Client: The target is the bacterial transcription elongation factor GreA: MDKVILTKEGFEKLRSELEKLMTVKRVEVAKQLETARAYGDLRENAEYETAKEAKSQLESKIHKLEERLAQAKVVDVEGAPTDKVYFGTKVDLKNKQTGDPITFHLVSGDEADVSKGKISIHSPIGKSLLGHQVGETVDVRVPAGLVSYEILKISR

The starting minibinder is: SAEEEYERVIKRIFKRLLSMPGFDWLNKEDYKKAIRDFAKEQGVEPSEELVDKLADVLAEYMFRGGDEEEDERFREKEEKLLREMGLLPPQ

The two are predicted to dock like this:
Amino acid sequence: MDKVILTKEGFEKLRSELEKLMTVKRVEVAKQLETARAYGDLRENAEYETAKEAKSQLESKIHKLEERLAQAKVVDVEGAPTDKVYFGTKVDLKNKQTGDPITFHLVSGDEADVSKGKISIHSPIGKSLLGHQVGETVDVRVPAGLVSYEILKISR
Amino acid sequence: SAEEEYERVIKRIFKRLLSMPGFDWLNKEDYKKAIRDFAKEQGVEPSEELVDKLADVLAEYMFRGGDEEEDERFREKEEKLLREMGLLPPQ
């Protein structure tokens, strides 16, 4: 199953980006190509080759976003259960070695935000936490090895 | 191989990060300190701009990675920055 899991906010953000690409950027690139074409010998026109590459990259990005939106499953995080770590939950943790607390909010990759503690369910940390309960010790695999956390609280 | 050296460098940076008292996945300055300390051990002084960029990429991986395509993108960014810093051999 290759569904892209998103919150309502995440879906709207991607849809807005796609709309911007289709309405603003596509028009800009089309004008760039038309202007470059007007200069004559297109085989050696560096501006034409640059515009052609920009168009190709833009159309690929649009296609990728269209596919992601078509495969999106919008999940209502307001109703997320809190008996286990799920998409949309907040998890309070304690580092087993240091005792230091930390809180992560499990979100989609598109909604991930380091500064706000929003971590993708697919990330090394998020993946390790999924499905676990309060009181469990979870080993998080990171490039340097394992870091052990105890789950203190799961909320919405 | 170049791949083995990249992995060794990343592992060593993260070992320094995890050994810091009060280290915090959310604190970019912790990543920057780990990078500076590793670079100093290797005899180089990368610019603060490069340290800042690498810290961003490492933190973003920990929060956003896990997708094969995304992981390759992070690897490419990390390798480029490490080479610019003198912490990885040129290609």

Where do they meet?

Consultant: The binder covers GreA's strand residues Phe104, Ile119 and Val142, nearby loops bearing Val114, Pro143 and Ala144, and helical Pro124 and Ile125. All structures and binding effects here are computed, not measured, and may be mistaken.

Client: In the binder's first helix, Phe14 rests on GreA's Pro143 and Ala144. Is serine in place of Phe14 expected to increase affinity?

Consultant: No; a large decrease is expected. Serine keeps both neighbours, but probably buries much less of this nonpolar loop.

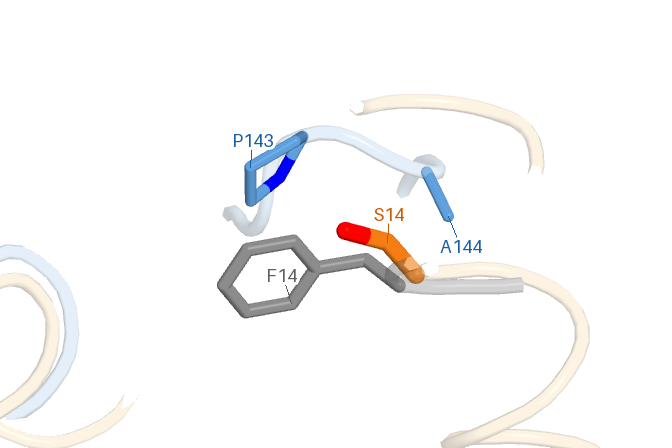
Serine in place of Phe14 beside Pro143 and Ala144, with the old side chain gray, the new orange and target residues blue. Only one of the repeated predictions is pictured each time, with dashes for its possible hydrogen bonds; only those that persist from model to model count as bonds in the text.

Client: Would tyrosine in place of Phe14, aspartate in place of Tyr61, leucine in place of Met62 and leucine in place of Arg64 change binding? In the third helix, Tyr61 touches GreA's Pro124, Met62 its Pro124, Ile125 and Val142, and Arg64 hydrogen-bonds to its Gly109 and Ala112 backbone.

Consultant: Yes, predicted binding is weaker. Asp61 loses contact, Leu62 retains only GreA's Val142, and Leu64 cannot make those hydrogen bonds. Any of these could contribute.

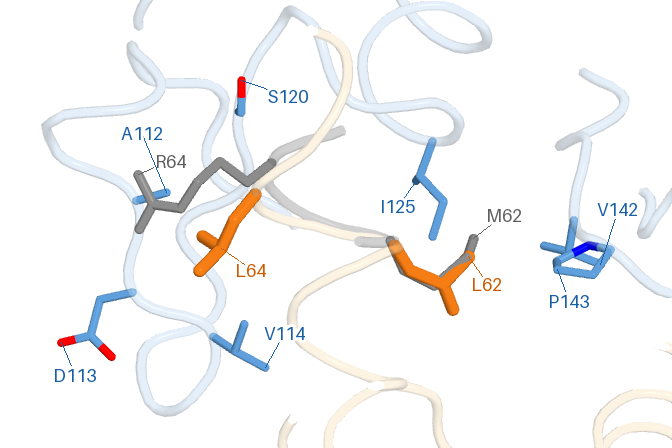
Leucines in place of Met62 and Arg64, near GreA's Ala112, Val114, Ile125 and Val142.

Client: Take phenylalanine in place of Glu7, proline in place of Leu26, glutamate in place of Phe63 and lysine in place of Arg64. Glu7 has no lasting contact, Leu26 touches GreA's Gly117, and Phe63 nestles against its Phe104, Val114 and Ile119. Does this variant bind more tightly?

Consultant: No; predicted binding is far weaker, with no reliable pose. Placing Glu63's charge against a hydrophobic patch is one plausible cause.

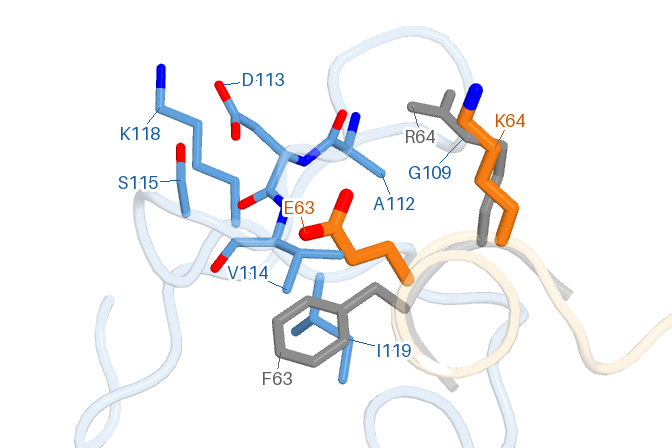
Glutamate in place of Phe63 and lysine in place of Arg64, overlaid on the earlier pose near GreA's Ala112, Val114 and Ile119.

Client: Lys15 touches GreA's Ala144, and Glu69 grazes GreA's Lys64. Say whether tyrosine in place of Phe14, leucine in place of Lys15, methionine in place of Phe63 and methionine in place of Glu69 raise binding.

Consultant: They don't; they lower it in the prediction. Met63 keeps much of the patch but loses GreA's Gly117 and Lys118, while Met69 makes no stable contact. The effects cannot be separated.

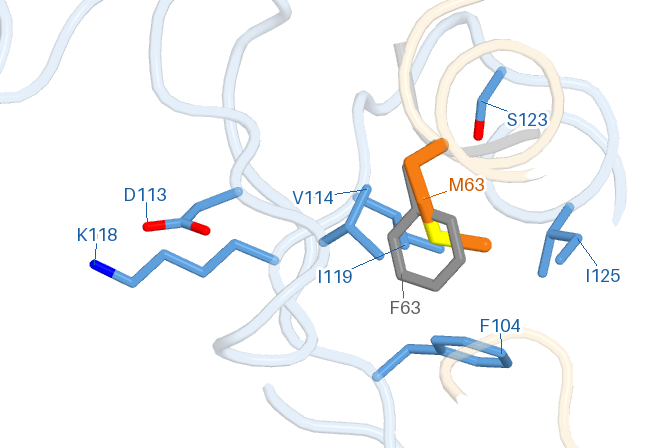
Methionine in place of Phe63, near GreA's Phe104, Val114 and Ile119.

Client: The binder's loop residue Trp25 contacts GreA's Ile102, Phe104, Ile125 and Val142 and hydrogen-bonds to its Tyr149. Is leucine in place of Trp25 expected to increase affinity?

Consultant: Yes, an increase is expected, making this the running best. Leu25 touches GreA's Val147, while binder Phe23 gains Gln97 and Thr98, and Phe14 gains Val142. The smaller side chain may let its neighbours settle closer.

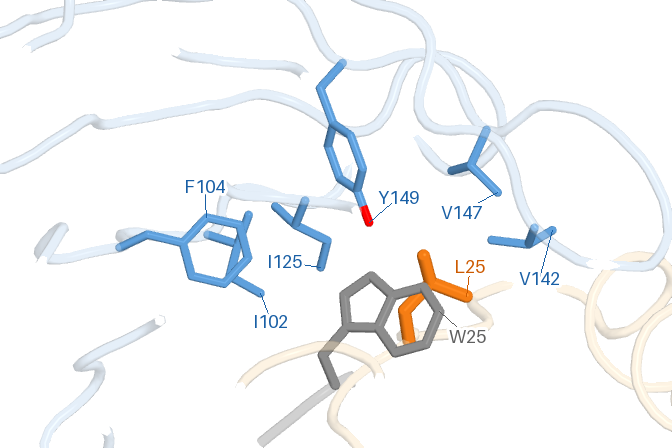
Leucine in place of Trp25, near GreA's Phe104, Val142, Val147 and Tyr149.

Client: Gly65, just past the third helix, shares a backbone hydrogen bond with GreA's Ser123. Would alanine in place of Gly65 change binding?

Consultant: No, essentially no change is predicted, so glycine stays. That bond disappears, as does binder Met62's bond to Ser123; the contacts don't explain the tolerance.

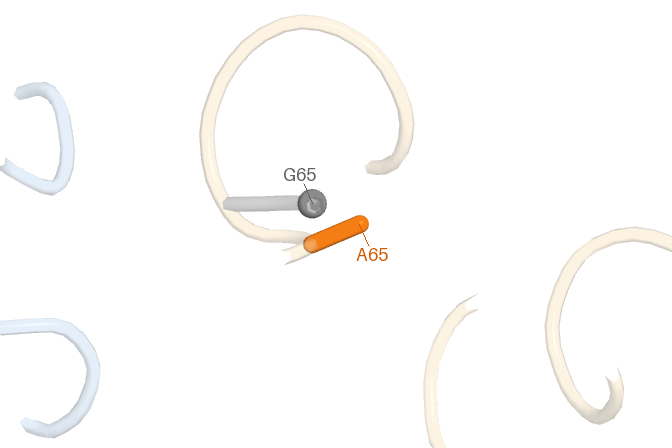
Alanine in place of Gly65, with no target residue near enough to draw.

Client: With methionine in place of Leu25, which touches GreA's Val147, is binding tighter than in the running best?

Consultant: No; modelled binding is weaker. Met25 also reaches GreA's Ile125, Val140 and Tyr149, but binder Phe23 leaves Gln97 and Thr98. The extra reach may displace the loop.

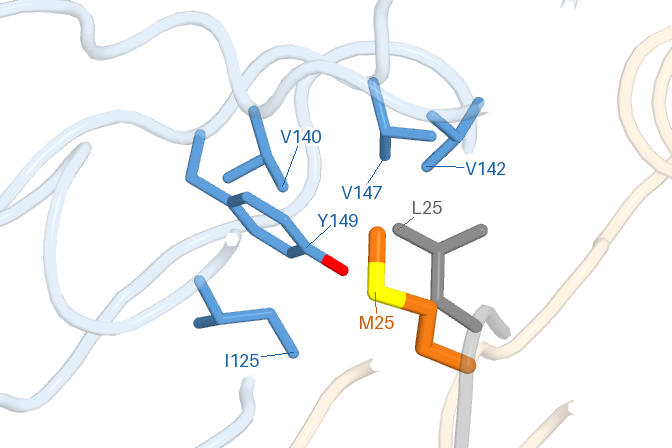
Methionine in place of Leu25, among GreA's Ile125, Val140, Val147 and Tyr149.

Client: Say whether phenylalanine in place of Leu25 raises binding.

Consultant: It doesn't; the prediction is lower. The ring contacts much the same surface as methionine, and binder Phe23 again loses GreA's Gln97 and Thr98. Tryptophan lacks those Phe23 contacts too, suggesting that compact leucine best suits the loop as a whole.

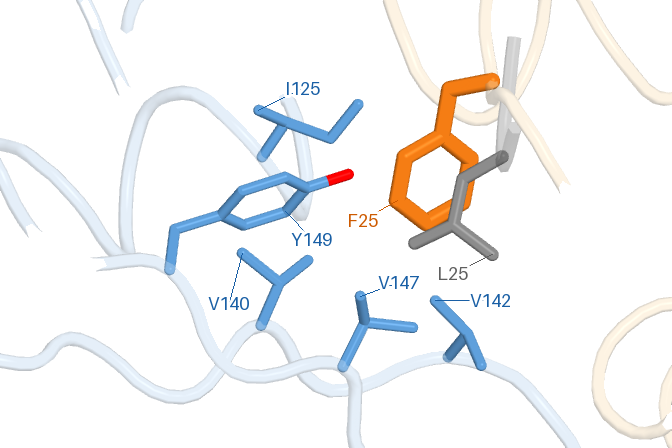
Phenylalanine in place of Leu25, among GreA's Ile125, Val140, Val142 and Tyr149.

Client: Ile10, in the first helix, leans on GreA's Pro143. Is glutamine in place of Ile10 expected to increase affinity?

Consultant: No; no change is expected, and isoleucine stays. Glutamine keeps the contact, so this spot apparently accepts a polar side chain.

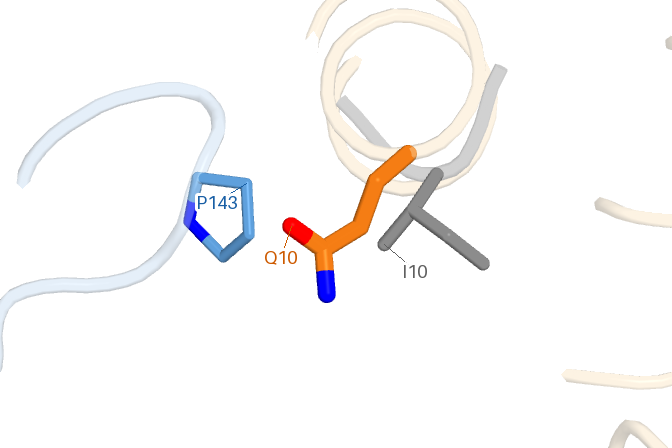
Glutamine in place of Ile10, beside GreA's Pro143.

Client: Would arginine in place of Lys15, phenylalanine in place of Leu18, glycine in place of Leu26 and glutamine in place of Met62 change binding? Lys15 now skims GreA's Ala144, Leu18 touches its Val142, Ala144 and Val147, Leu26 its Phe104 and Val114, and Met62 its Pro124, Ile125 and Val142.

Consultant: Yes, predicted binding is much weaker. Phe18 keeps its partners, but Gly26 loses GreA's Phe104 and Gln62 loses Pro124 and Val142. Reduced hydrophobic burial is a likely contributor.

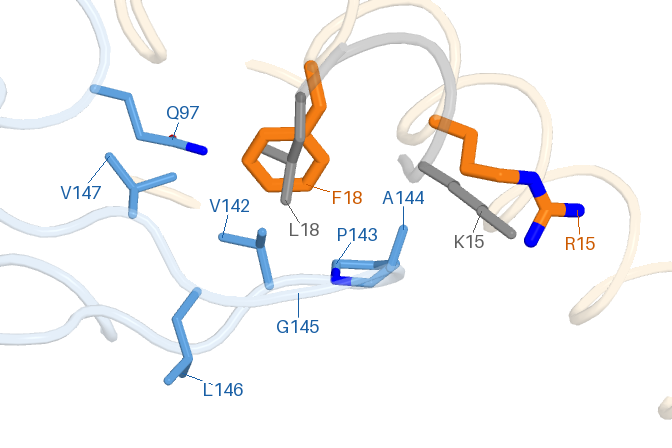
Phenylalanine in place of Leu18 and arginine in place of Lys15, near GreA's Val142, Ala144 and Val147.

Client: Lys11 touches GreA's Ala144. With asparagine in place of Lys11, tyrosine in place of Leu25, serine in place of Leu26 and tyrosine in place of Gly65, is binding tighter?

Consultant: No; computed binding is far weaker, and the placement is uncertain. Bulk at binder position 25 and polarity at 26 are suspects, though neither is isolated.

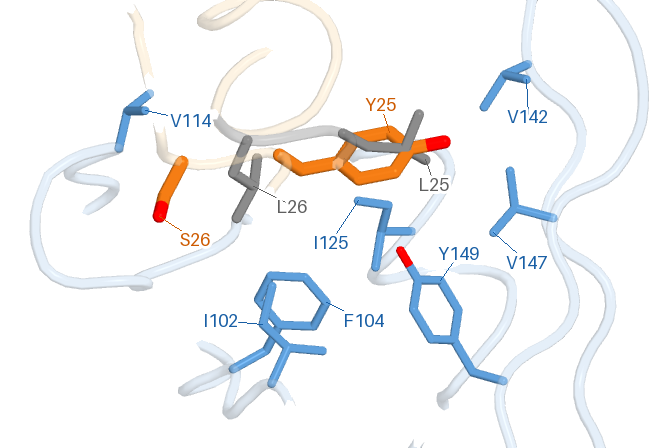
Tyrosine in place of Leu25 and serine in place of Leu26, near GreA's Phe104, Val114 and Val147.

Client: Gly22 brushes GreA's Thr98 and Asp100, and Phe63 now meets its Ala112, Val114 and Ile119. Say whether tyrosine in place of Gly22, glutamine in place of Leu26, valine in place of Met62 and methionine in place of Phe63 raise binding.

Consultant: They don't; they lower predicted binding sharply. No trustworthy pose emerges, so contacts offer no explanation, though several hydrophobic anchors change together.

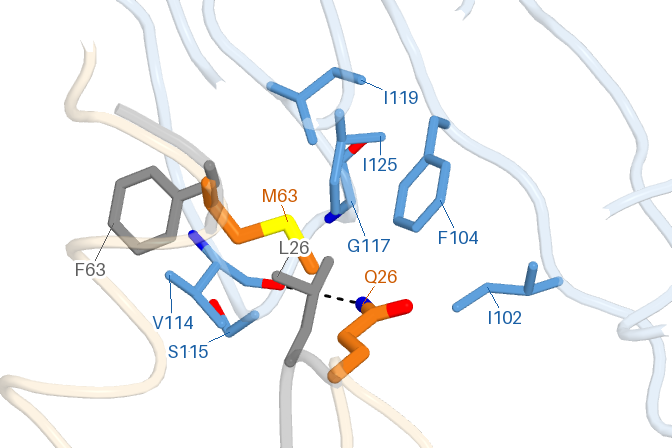
Methionine in place of Phe63 and glutamine in place of Leu26, near GreA's Phe104, Val114 and Ile119.

Client: Asp24 grazes GreA's Ile102, and Arg64 still bonds to its Gly109 backbone. Are glutamate in place of Asp24, alanines in place of Leu25 and Leu26, and aspartate in place of Arg64 expected to increase affinity?

Consultant: No; a large decrease is expected, without a dependable pose. The alanines remove nonpolar bulk, and aspartate cannot donate a hydrogen bond to a backbone carbonyl; either might matter.

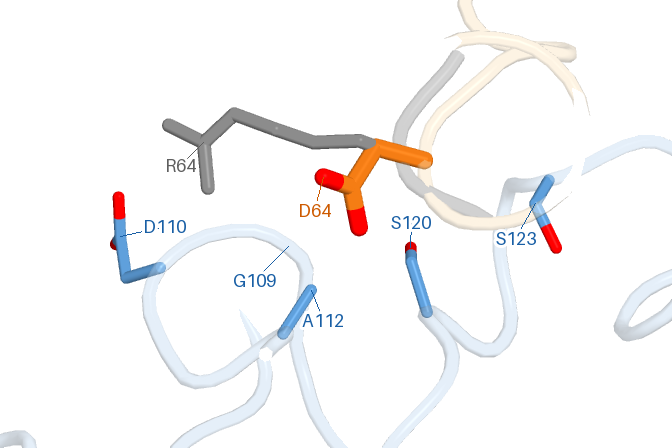
Aspartate in place of Arg64, overlaid on the earlier pose near GreA's Gly109, Asp110 and Ala112.

Client: Third-helix Asp52 and Ala59 currently lack stable contacts. Would glutamate in place of Asp52, isoleucine in place of Ala59, valine in place of Phe63 and asparagine in place of Arg64 change binding?

Consultant: Yes, predicted binding is stronger, and this round gives the new running best. Ile59 reaches GreA's Val114, Val63 holds Val114 and Ile119 with backbone bonds to Ser120 and Ser123, and Asn64 keeps the Gly109 bond. Glu52 stays out of contact. The helix may fit more snugly, but no single mutation can claim the credit.

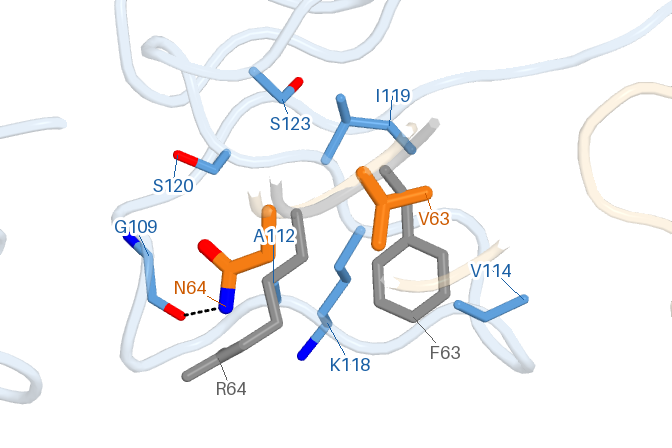
Valine in place of Phe63 and asparagine in place of Arg64, near GreA's Gly109, Val114, Ile119 and Ser120.

Client: Ser1 and Arg16 have no lasting contacts. With glycine in place of Ser1, lysine in place of Arg16, glutamate in place of Asp24 and glutamate in place of Ile59, is binding tighter?

Consultant: No; modelled binding is far weaker. Glu59 loses GreA's Val114, while Glu24 hydrogen-bonds to its Asn95 and Tyr149 but lies against Ile102, Phe104 and Ile125. Burying that charge may cost more than the bonds repay.

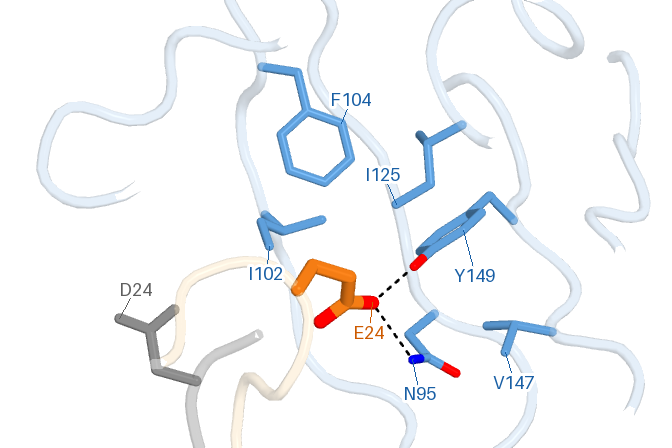
Glutamate in place of Asp24, with the old binder overlaid on the new pose, near GreA's Asn95, Phe104 and Tyr149.

Client: Say whether arginine in place of Lys11, against GreA's Ala144, raises binding.

Consultant: It doesn't; predicted binding is flat, so lysine stays. Arginine keeps the contact, probably through a similar aliphatic stem.

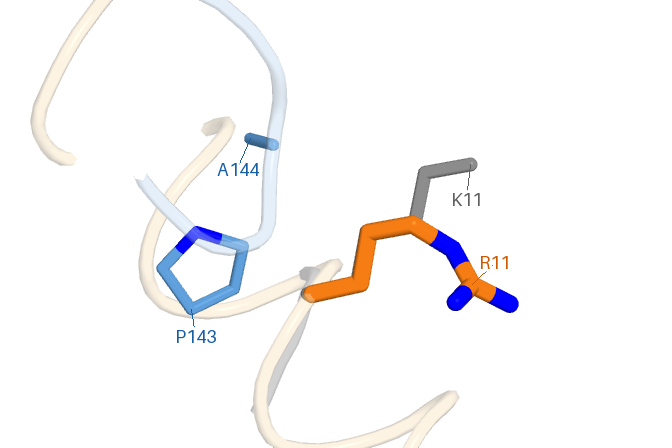
Arginine in place of Lys11, beside GreA's Pro143 and Ala144.

Client: Which design is best overall?

Consultant: The one carrying Leu25, Glu52, Ile59, Val63 and Asn64, predicted to bind far better than the start: SAEEEYERVIKRIFKRLLSMPGFDLLNKEDYKKAIRDFAKEQGVEPSEELVEKLADVLIEYMVNGGDEEEDERFREKEEKLLREMGLLPPQ

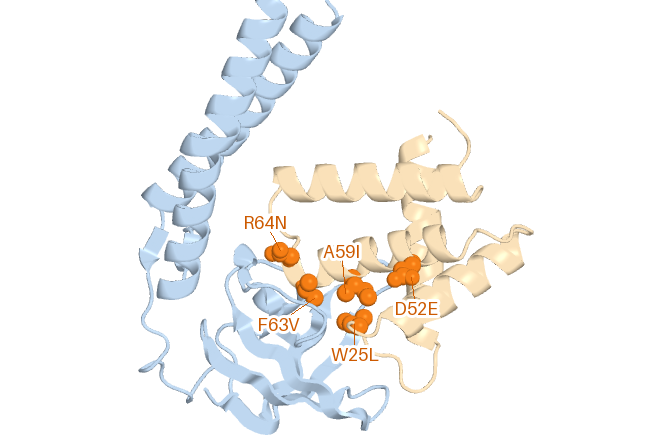
The final complex, with GreA pale blue, the binder pale orange and side chains changed from the start as orange spheres.

Client: What does GreA want from a binder?

Consultant: The predictions favor hydrophobic coverage with well-fitted side chains. The clearest preferences are binder Phe14 over serine against GreA's Pro143 and Ala144, and compact Leu25 near its Val147, leaving Phe23 against Gln97 and Thr98.

With evidence only from combined mutations, they also favor nonpolar Leu26, Ile59 and Val63 over GreA's Phe104, Val114 and Ile119 patch, Met62 against its Ile125 and Val142, and a hydrogen-bond donor at binder position 64 for its Gly109 backbone. Binder positions 10, 11 and 65 tolerate the substitutions tried.

Avoid larger residues at binder position 25, and be wary of small or polar ones at 26 and of charges against the hydrophobic surface. Extra contacts at one residue can come with weaker predicted binding overall.